Researcher: The surface this nanobody covers is made of a helix, neighbouring strands and loops on a DUF6908 domain-containing protein from Pseudomonadota.

The target sequence is: MRKTIYETNYDRLIKLGVITNERAVPNQCRRSQVAGLMDWVVERLPHLDGVSGNDEGIAVSLAHYFEQNGDLCKDPEMVVLIYPSQRMAEAFTFEMSIPPIYQQVFPEPGKFHPQQRKELNSFLRQWLNNLIAQQHSLSE

The starting binder is: QLQLVESGGGLVQAGGSMRLSCAASRNVKYWVVGWHRQAPGKQRELVAKIIVSLTSYADSVKGRFTISRDNTKNTVYLQMNSLKVEDTAVYYCAAKHVSTRDAYWGQGTQVTVSS

Predicted complex (target, then binder):
């Protein structure tokens, strides 16, 4: 029996400490720092909970930050929806600040573009795998 | 670790078209790949950027330039239409992984637009 990408991305989020071993997602903004690499920040977005039309979805922002002229810029930011009862996670949005890029998987509740869903979840997998390989963790 | 080779530059008349290619030594599908240009005496500027299927353009080239990629050839393209003398520059391909700040750069290809 093979896990789906949604189940394996959920497992990666546990490994990185986004989801605790007790299967909770803390509300506090949390930052992981690895020398020589961009900081990685995780933040709950409760106002986006259930935005896909599935009301069990817990929304979390995953972002790299950089500083420009004293301002913090997100580049990139991805909002992820976490479904703890189903042990699944999926990409909702992708955004870059300079120059602006924005895409979302669910342009309307209950409606999605299949190719964009596939591509953004594959990107999420690669990003999370890279963070794990770079020894990022929120579970210190 | 990543090598980028630009090609396709040259001399073109204003109003003409040209296609630049950036061949990467490995798959860059999940990397940020961009075209930058530097005109004589000016700072280098971002022209177009692609990641996955998402694109963004500088205002000065919107509607005239199109960035695209062919992942089977590890190649990113810049189609430049309705060229202006102001588009004359050395064009550079750059690629970076999203988790790093530093980019790998190609050596550049000259585009000259004559009036």

How should I read its variants?

Modeller: As a ranked series, each compared with the parent sequence, meaning the best design so far. Every structure and binding outcome here is a computed prediction, with nothing measured. Numbering runs sequentially along each chain and follows no antibody scheme.

Researcher: The first trial is H97T, in CDR3. True or false: the binder is predicted to bind less well than the starting design.

Modeller: False; it is predicted to bind far better, and T97 is carried forward. The start has no reliable placement on the target, while this variant does. Yet T97 makes no steady target contact, so contacts don't explain the gain. The smaller side chain may help CDR3 adopt a suitable shape.

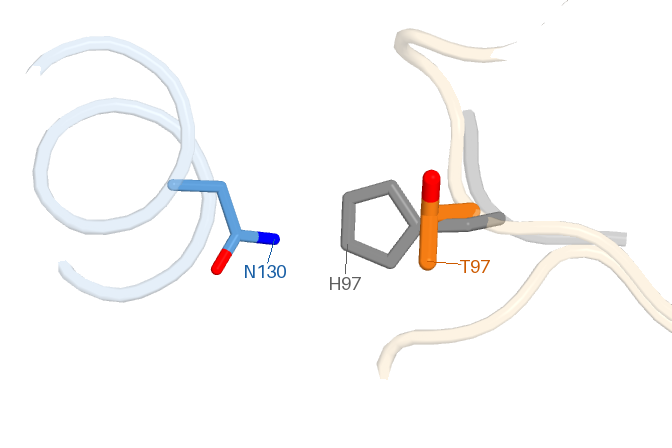
H97T near target N130, with the old side chain gray, the new one orange and the target blue. Only one of the repeated predictions is pictured each time, with dashes for its possible hydrogen bonds; the text goes by what most predictions agree on, which may be fewer bonds.

Researcher: Would the L54I variant, in CDR2, be preferred over the parent sequence for engaging the target?

Modeller: No, the parent sequence is predicted to bind far better. Binder L54 rests against target strand residues F94, I101 and Q103, whereas isoleucine leaves the binder's placement uncertain. Both are hydrophobic and equal in size, so branching closer to the backbone probably spoils the fit.

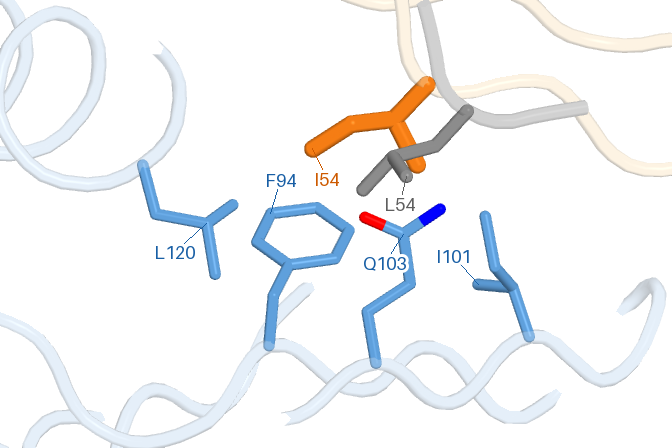
L54I with target F94, I101, Q103 and L120.

Researcher: Would S56R, also in CDR2, leave the binder binding any differently?

Modeller: Yes, far more weakly in the prediction. Binder S56 lies against target P99 and I101 and hydrogen-bonds to the backbone of P100. With arginine, no dependable complex emerges, which suggests too little room for a long, charged side chain beside this loop.

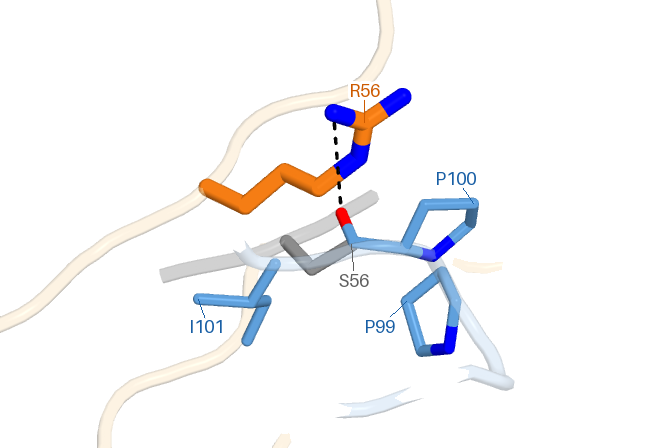
S56R with target P99, P100 and I101.

Researcher: True or false: with T100E in CDR3, the binder no longer binds as well as the parent sequence.

Modeller: False; predicted binding improves, and E100 is kept. Threonine grazes target L37 and M38, and glutamate only brushes M38, but binder R101 now settles against target L37. The benefit may therefore be indirect, through the positioning of that neighbour.

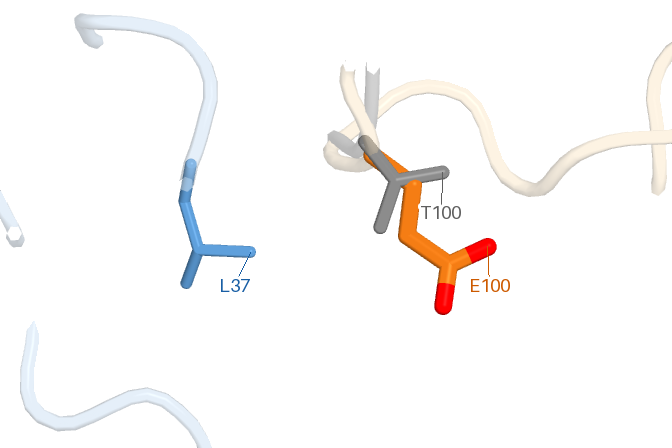
T100E beside target L37.

Researcher: At the same position, would E100W be preferred over this new parent sequence?

Modeller: No, the glutamate version is expected to bind far better. Tryptophan trades the light touch on target M38 for packing against L37, so the contacts alone don't account for the drop. Perhaps this peripheral position suits a polar, solvated group better than a bulky ring.

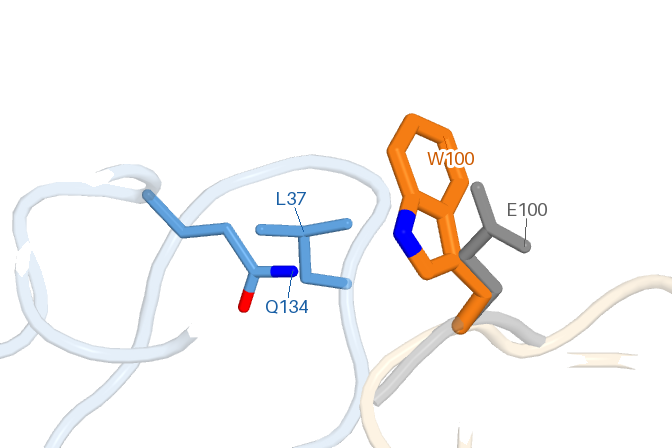
E100W with target L37 and Q134.

Researcher: Would S99F, next door in CDR3, make any difference to binding?

Modeller: Yes, modelled binding is much weaker. Binder S99 makes a backbone-to-backbone hydrogen bond with target M38 and also bonds to target H64. The phenylalanine variant cannot be placed with confidence. Its ring has no hydroxyl to offer and plausibly keeps the two backbones apart.

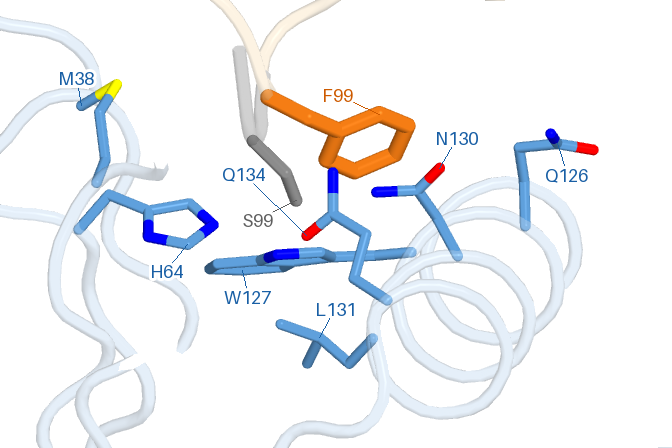
S99F among target M38, H64, W127, N130 and Q134.

Researcher: True or false: V98L, in CDR3, leaves the binder worse off than the parent sequence.

Modeller: True, it is predicted to bind far less well. Binder V98 nestles among target H64, P76, F123 and W127, and with leucine there is no convincing binding arrangement. This largely aromatic pocket seems to fit valine too closely to accept a longer side chain.

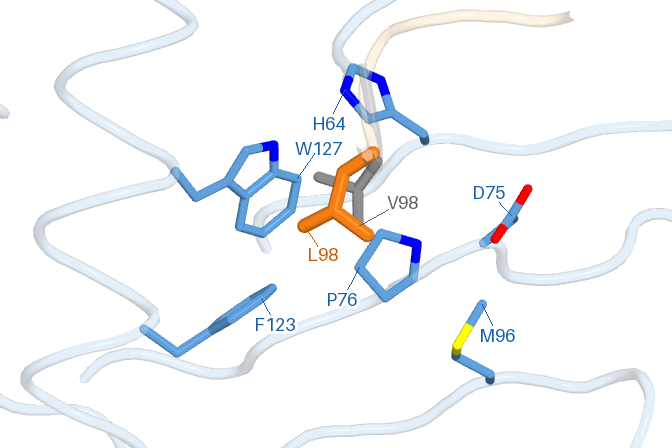
V98L among target H64, P76, F123 and W127.

Researcher: Back in CDR2, would S56G be preferred over the parent sequence?

Modeller: Yes, it is predicted to bind far better, and G56 joins the parent sequence. Serine, at this stage, packs against target P99 and I101 and bonds to the P99 backbone; glycine only skims P99, P100 and I101. Binder L46, in the framework, gains packing on target I98, while binder K49 loses it on target I101. Removing the side chain may let the surfaces settle more comfortably, outweighing the lost hydrogen bond.

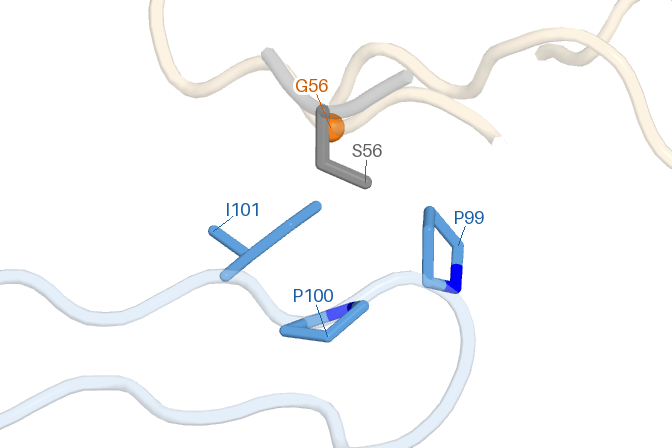
S56G with target P99, P100 and I101.

Researcher: Would G56N then change how the binder holds the target?

Modeller: Yes, the predicted hold is far weaker. Asparagine packs against target P99 and I101 and bonds to the P100 backbone, and binder S99 gains packing on target H64. However, binder L46, V98 and R101 lose their packing on target I98, H64 and G36, respectively. A side chain here appears to win local contacts at the expense of the wider fit.

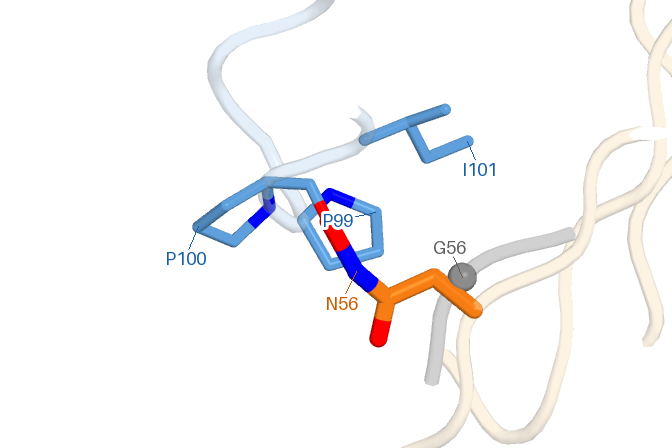
G56N with target P99, P100 and I101.

Researcher: True or false: with Y57D in CDR2, binding falls below that of the parent sequence.

Modeller: False; computed binding is about the same, and Y57 stays. Either residue only grazes target P99, which may be why such a large chemical change matters so little. Meanwhile, binder S99 switches a hydrogen bond from target H64 to Q134 and packs against H64.

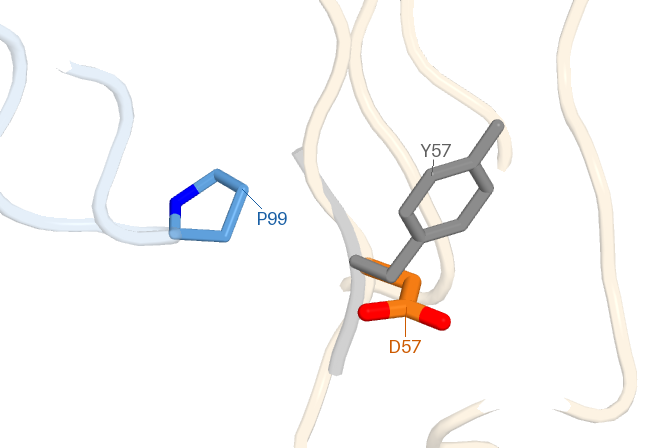
Y57D beside target P99.

Researcher: Would the S53D variant, in CDR2, be the better choice for engaging the target?

Modeller: No; neither is predicted to bind better, so S53 remains. Serine hydrogen-bonds to target E119, whereas aspartate puts a like charge beside it. A new salt bridge from binder K29 to E119 may offset that repulsion. Binder S99 again swaps its bond to target H64 for one to Q134.

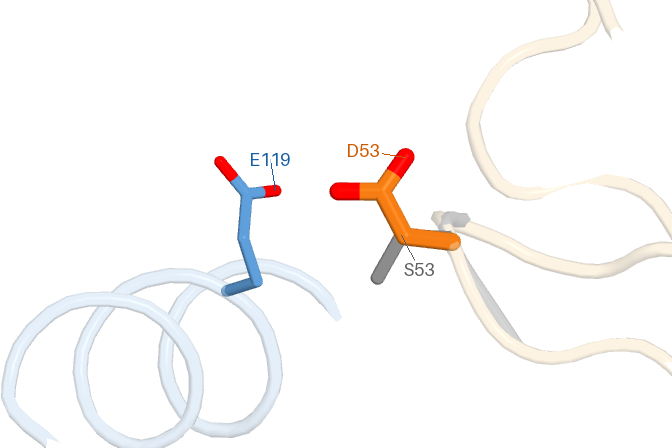
S53D beside target E119.

Researcher: Would G56E bind any differently from the parent sequence?

Modeller: Yes, far more weakly, by prediction. Glycine's light contact with target P99, P100 and I101 gives way to an uncertain placement of the whole binder. Since positive, neutral and negative side chains all fare worse than glycine, space or backbone flexibility is a likelier explanation than charge.

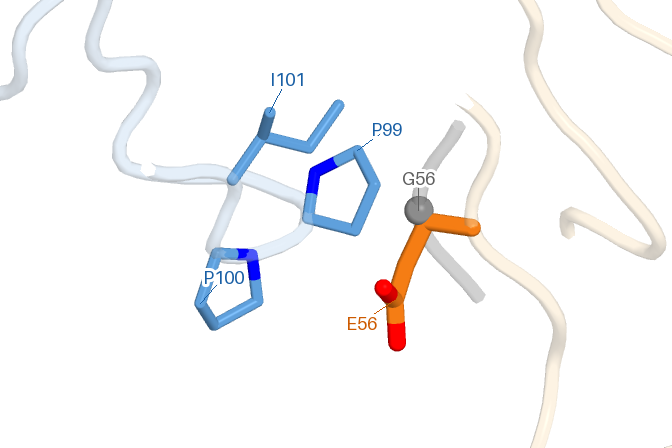
G56E with target P99, P100 and I101.

Researcher: True or false: with V98H in CDR3, the binder no longer matches the parent sequence.

Modeller: True, predicted binding is much poorer. Of valine's target partners, H64, P76, F123 and W127, histidine keeps only F123, and binder R101 loses its packing on target G36. Taken with leucine, this flat, polar ring suggests that the pocket needs something both compact and nonpolar.

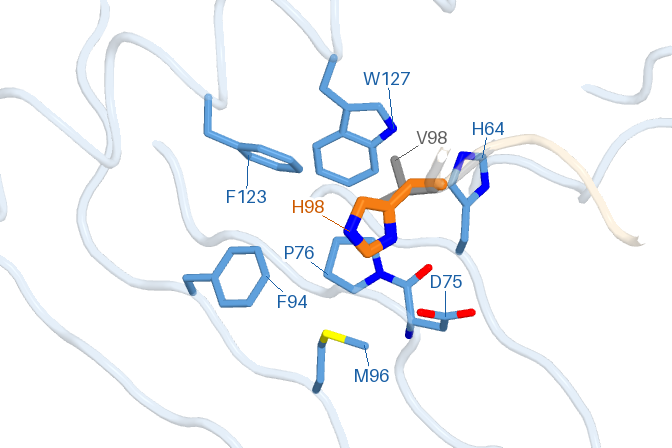
V98H among target H64, P76, F123 and W127.

Researcher: Would L54T, in CDR2, be favored over the parent sequence?

Modeller: No, the parent sequence binds far better in the model. Threonine keeps target I101 and Q103, even adding a hydrogen bond to Q103, but loses F94. Like isoleucine, it branches near the backbone, so leucine's shape and reach toward that ring probably matter more than an extra polar bond.

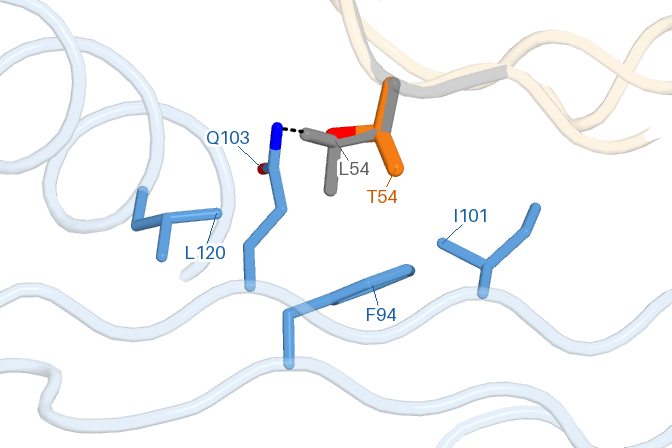
L54T with target F94, I101, Q103 and L120.

Researcher: Would the CDR2 mutation I51Y alter binding?

Modeller: Yes, it is expected to weaken it greatly. Isoleucine sits against target F94 and F123. Tyrosine keeps both, adds M96 and I101, and hydrogen-bonds to D75. Binder L54 and S99 gain contacts too, but binder Y30 loses its packing on target S122 and F123, and binder K49 loses its bond to the target I98 backbone. The larger ring may shift the binder away from these supports.

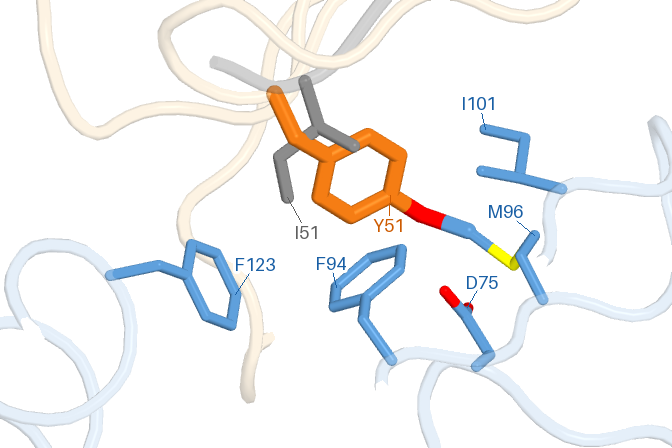
I51Y among target D75, F94, M96, I101 and F123.

Researcher: True or false: with R101L in CDR3, the binder binds less well than the parent sequence.

Modeller: False; it is predicted to bind about as well, and R101 is retained. Both side chains lie along target G36, L37 and M38. Leucine gives up arginine's hydrogen bond to the L37 backbone and its salt bridge with target D39, suggesting that packing against this loop can suffice.

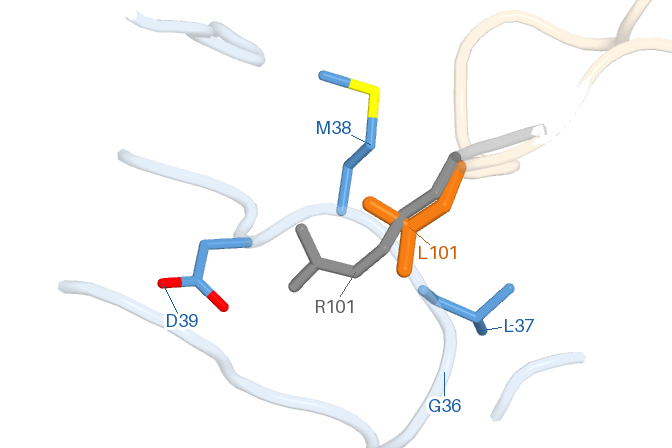
R101L along target G36, L37, M38 and D39.

Researcher: Which design ranks highest overall?

Modeller: The one carrying H97T, T100E and S56G, which is predicted to bind far better than the start, with a confidently modelled interface.

Its sequence is: QLQLVESGGGLVQAGGSMRLSCAASRNVKYWVVGWHRQAPGKQRELVAKIIVSLTGYADSVKGRFTISRDNTKNTVYLQMNSLKVEDTAVYYCAAKTVSERDAYWGQGTQVTVSS

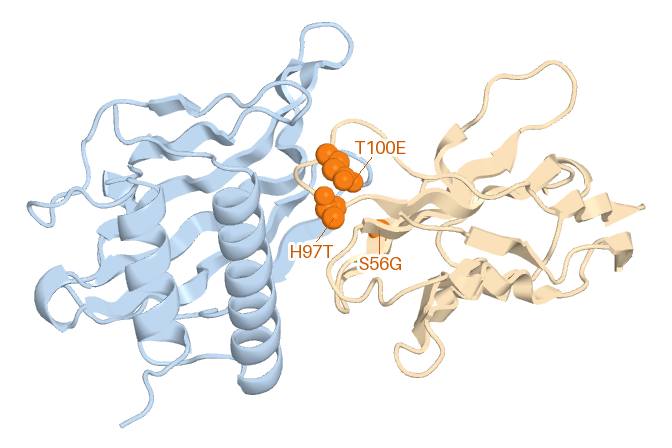
The whole final complex, with the target pale blue, the binder pale orange and the side chains that differ from the start as orange spheres.

Researcher: What does this target want from a binder?

Modeller: The predictions favor a closely fitted hydrophobic centre. That means compact valine at binder position 98 against target H64, P76, F123 and W127, isoleucine at 51 against target F94 and F123, and leucine at 54 reaching target F94. Around them, binder Y30 and V52 cover the helix, V32 meets target M96, and binder L46 and K49 hold target I98 and P99, though no trial mutates these supporting residues.

They also favor small residues beside the target's loops: glycine at binder position 56, and serine at 99, whose backbone pairs with target M38. Threonine at binder position 97 and glutamate at 100 help despite making little or no contact. Binder positions 53, 57 and 101 each tolerate the one alternative tried, with either arginine or leucine covering the target loop from 101.

What the predictions disfavor is added bulk at binder positions 51, 56, 98, 99 and 100, and early branching at 54. On this surface, an extra contact or hydrogen bond appears to be a poor trade when it disturbs the existing packing.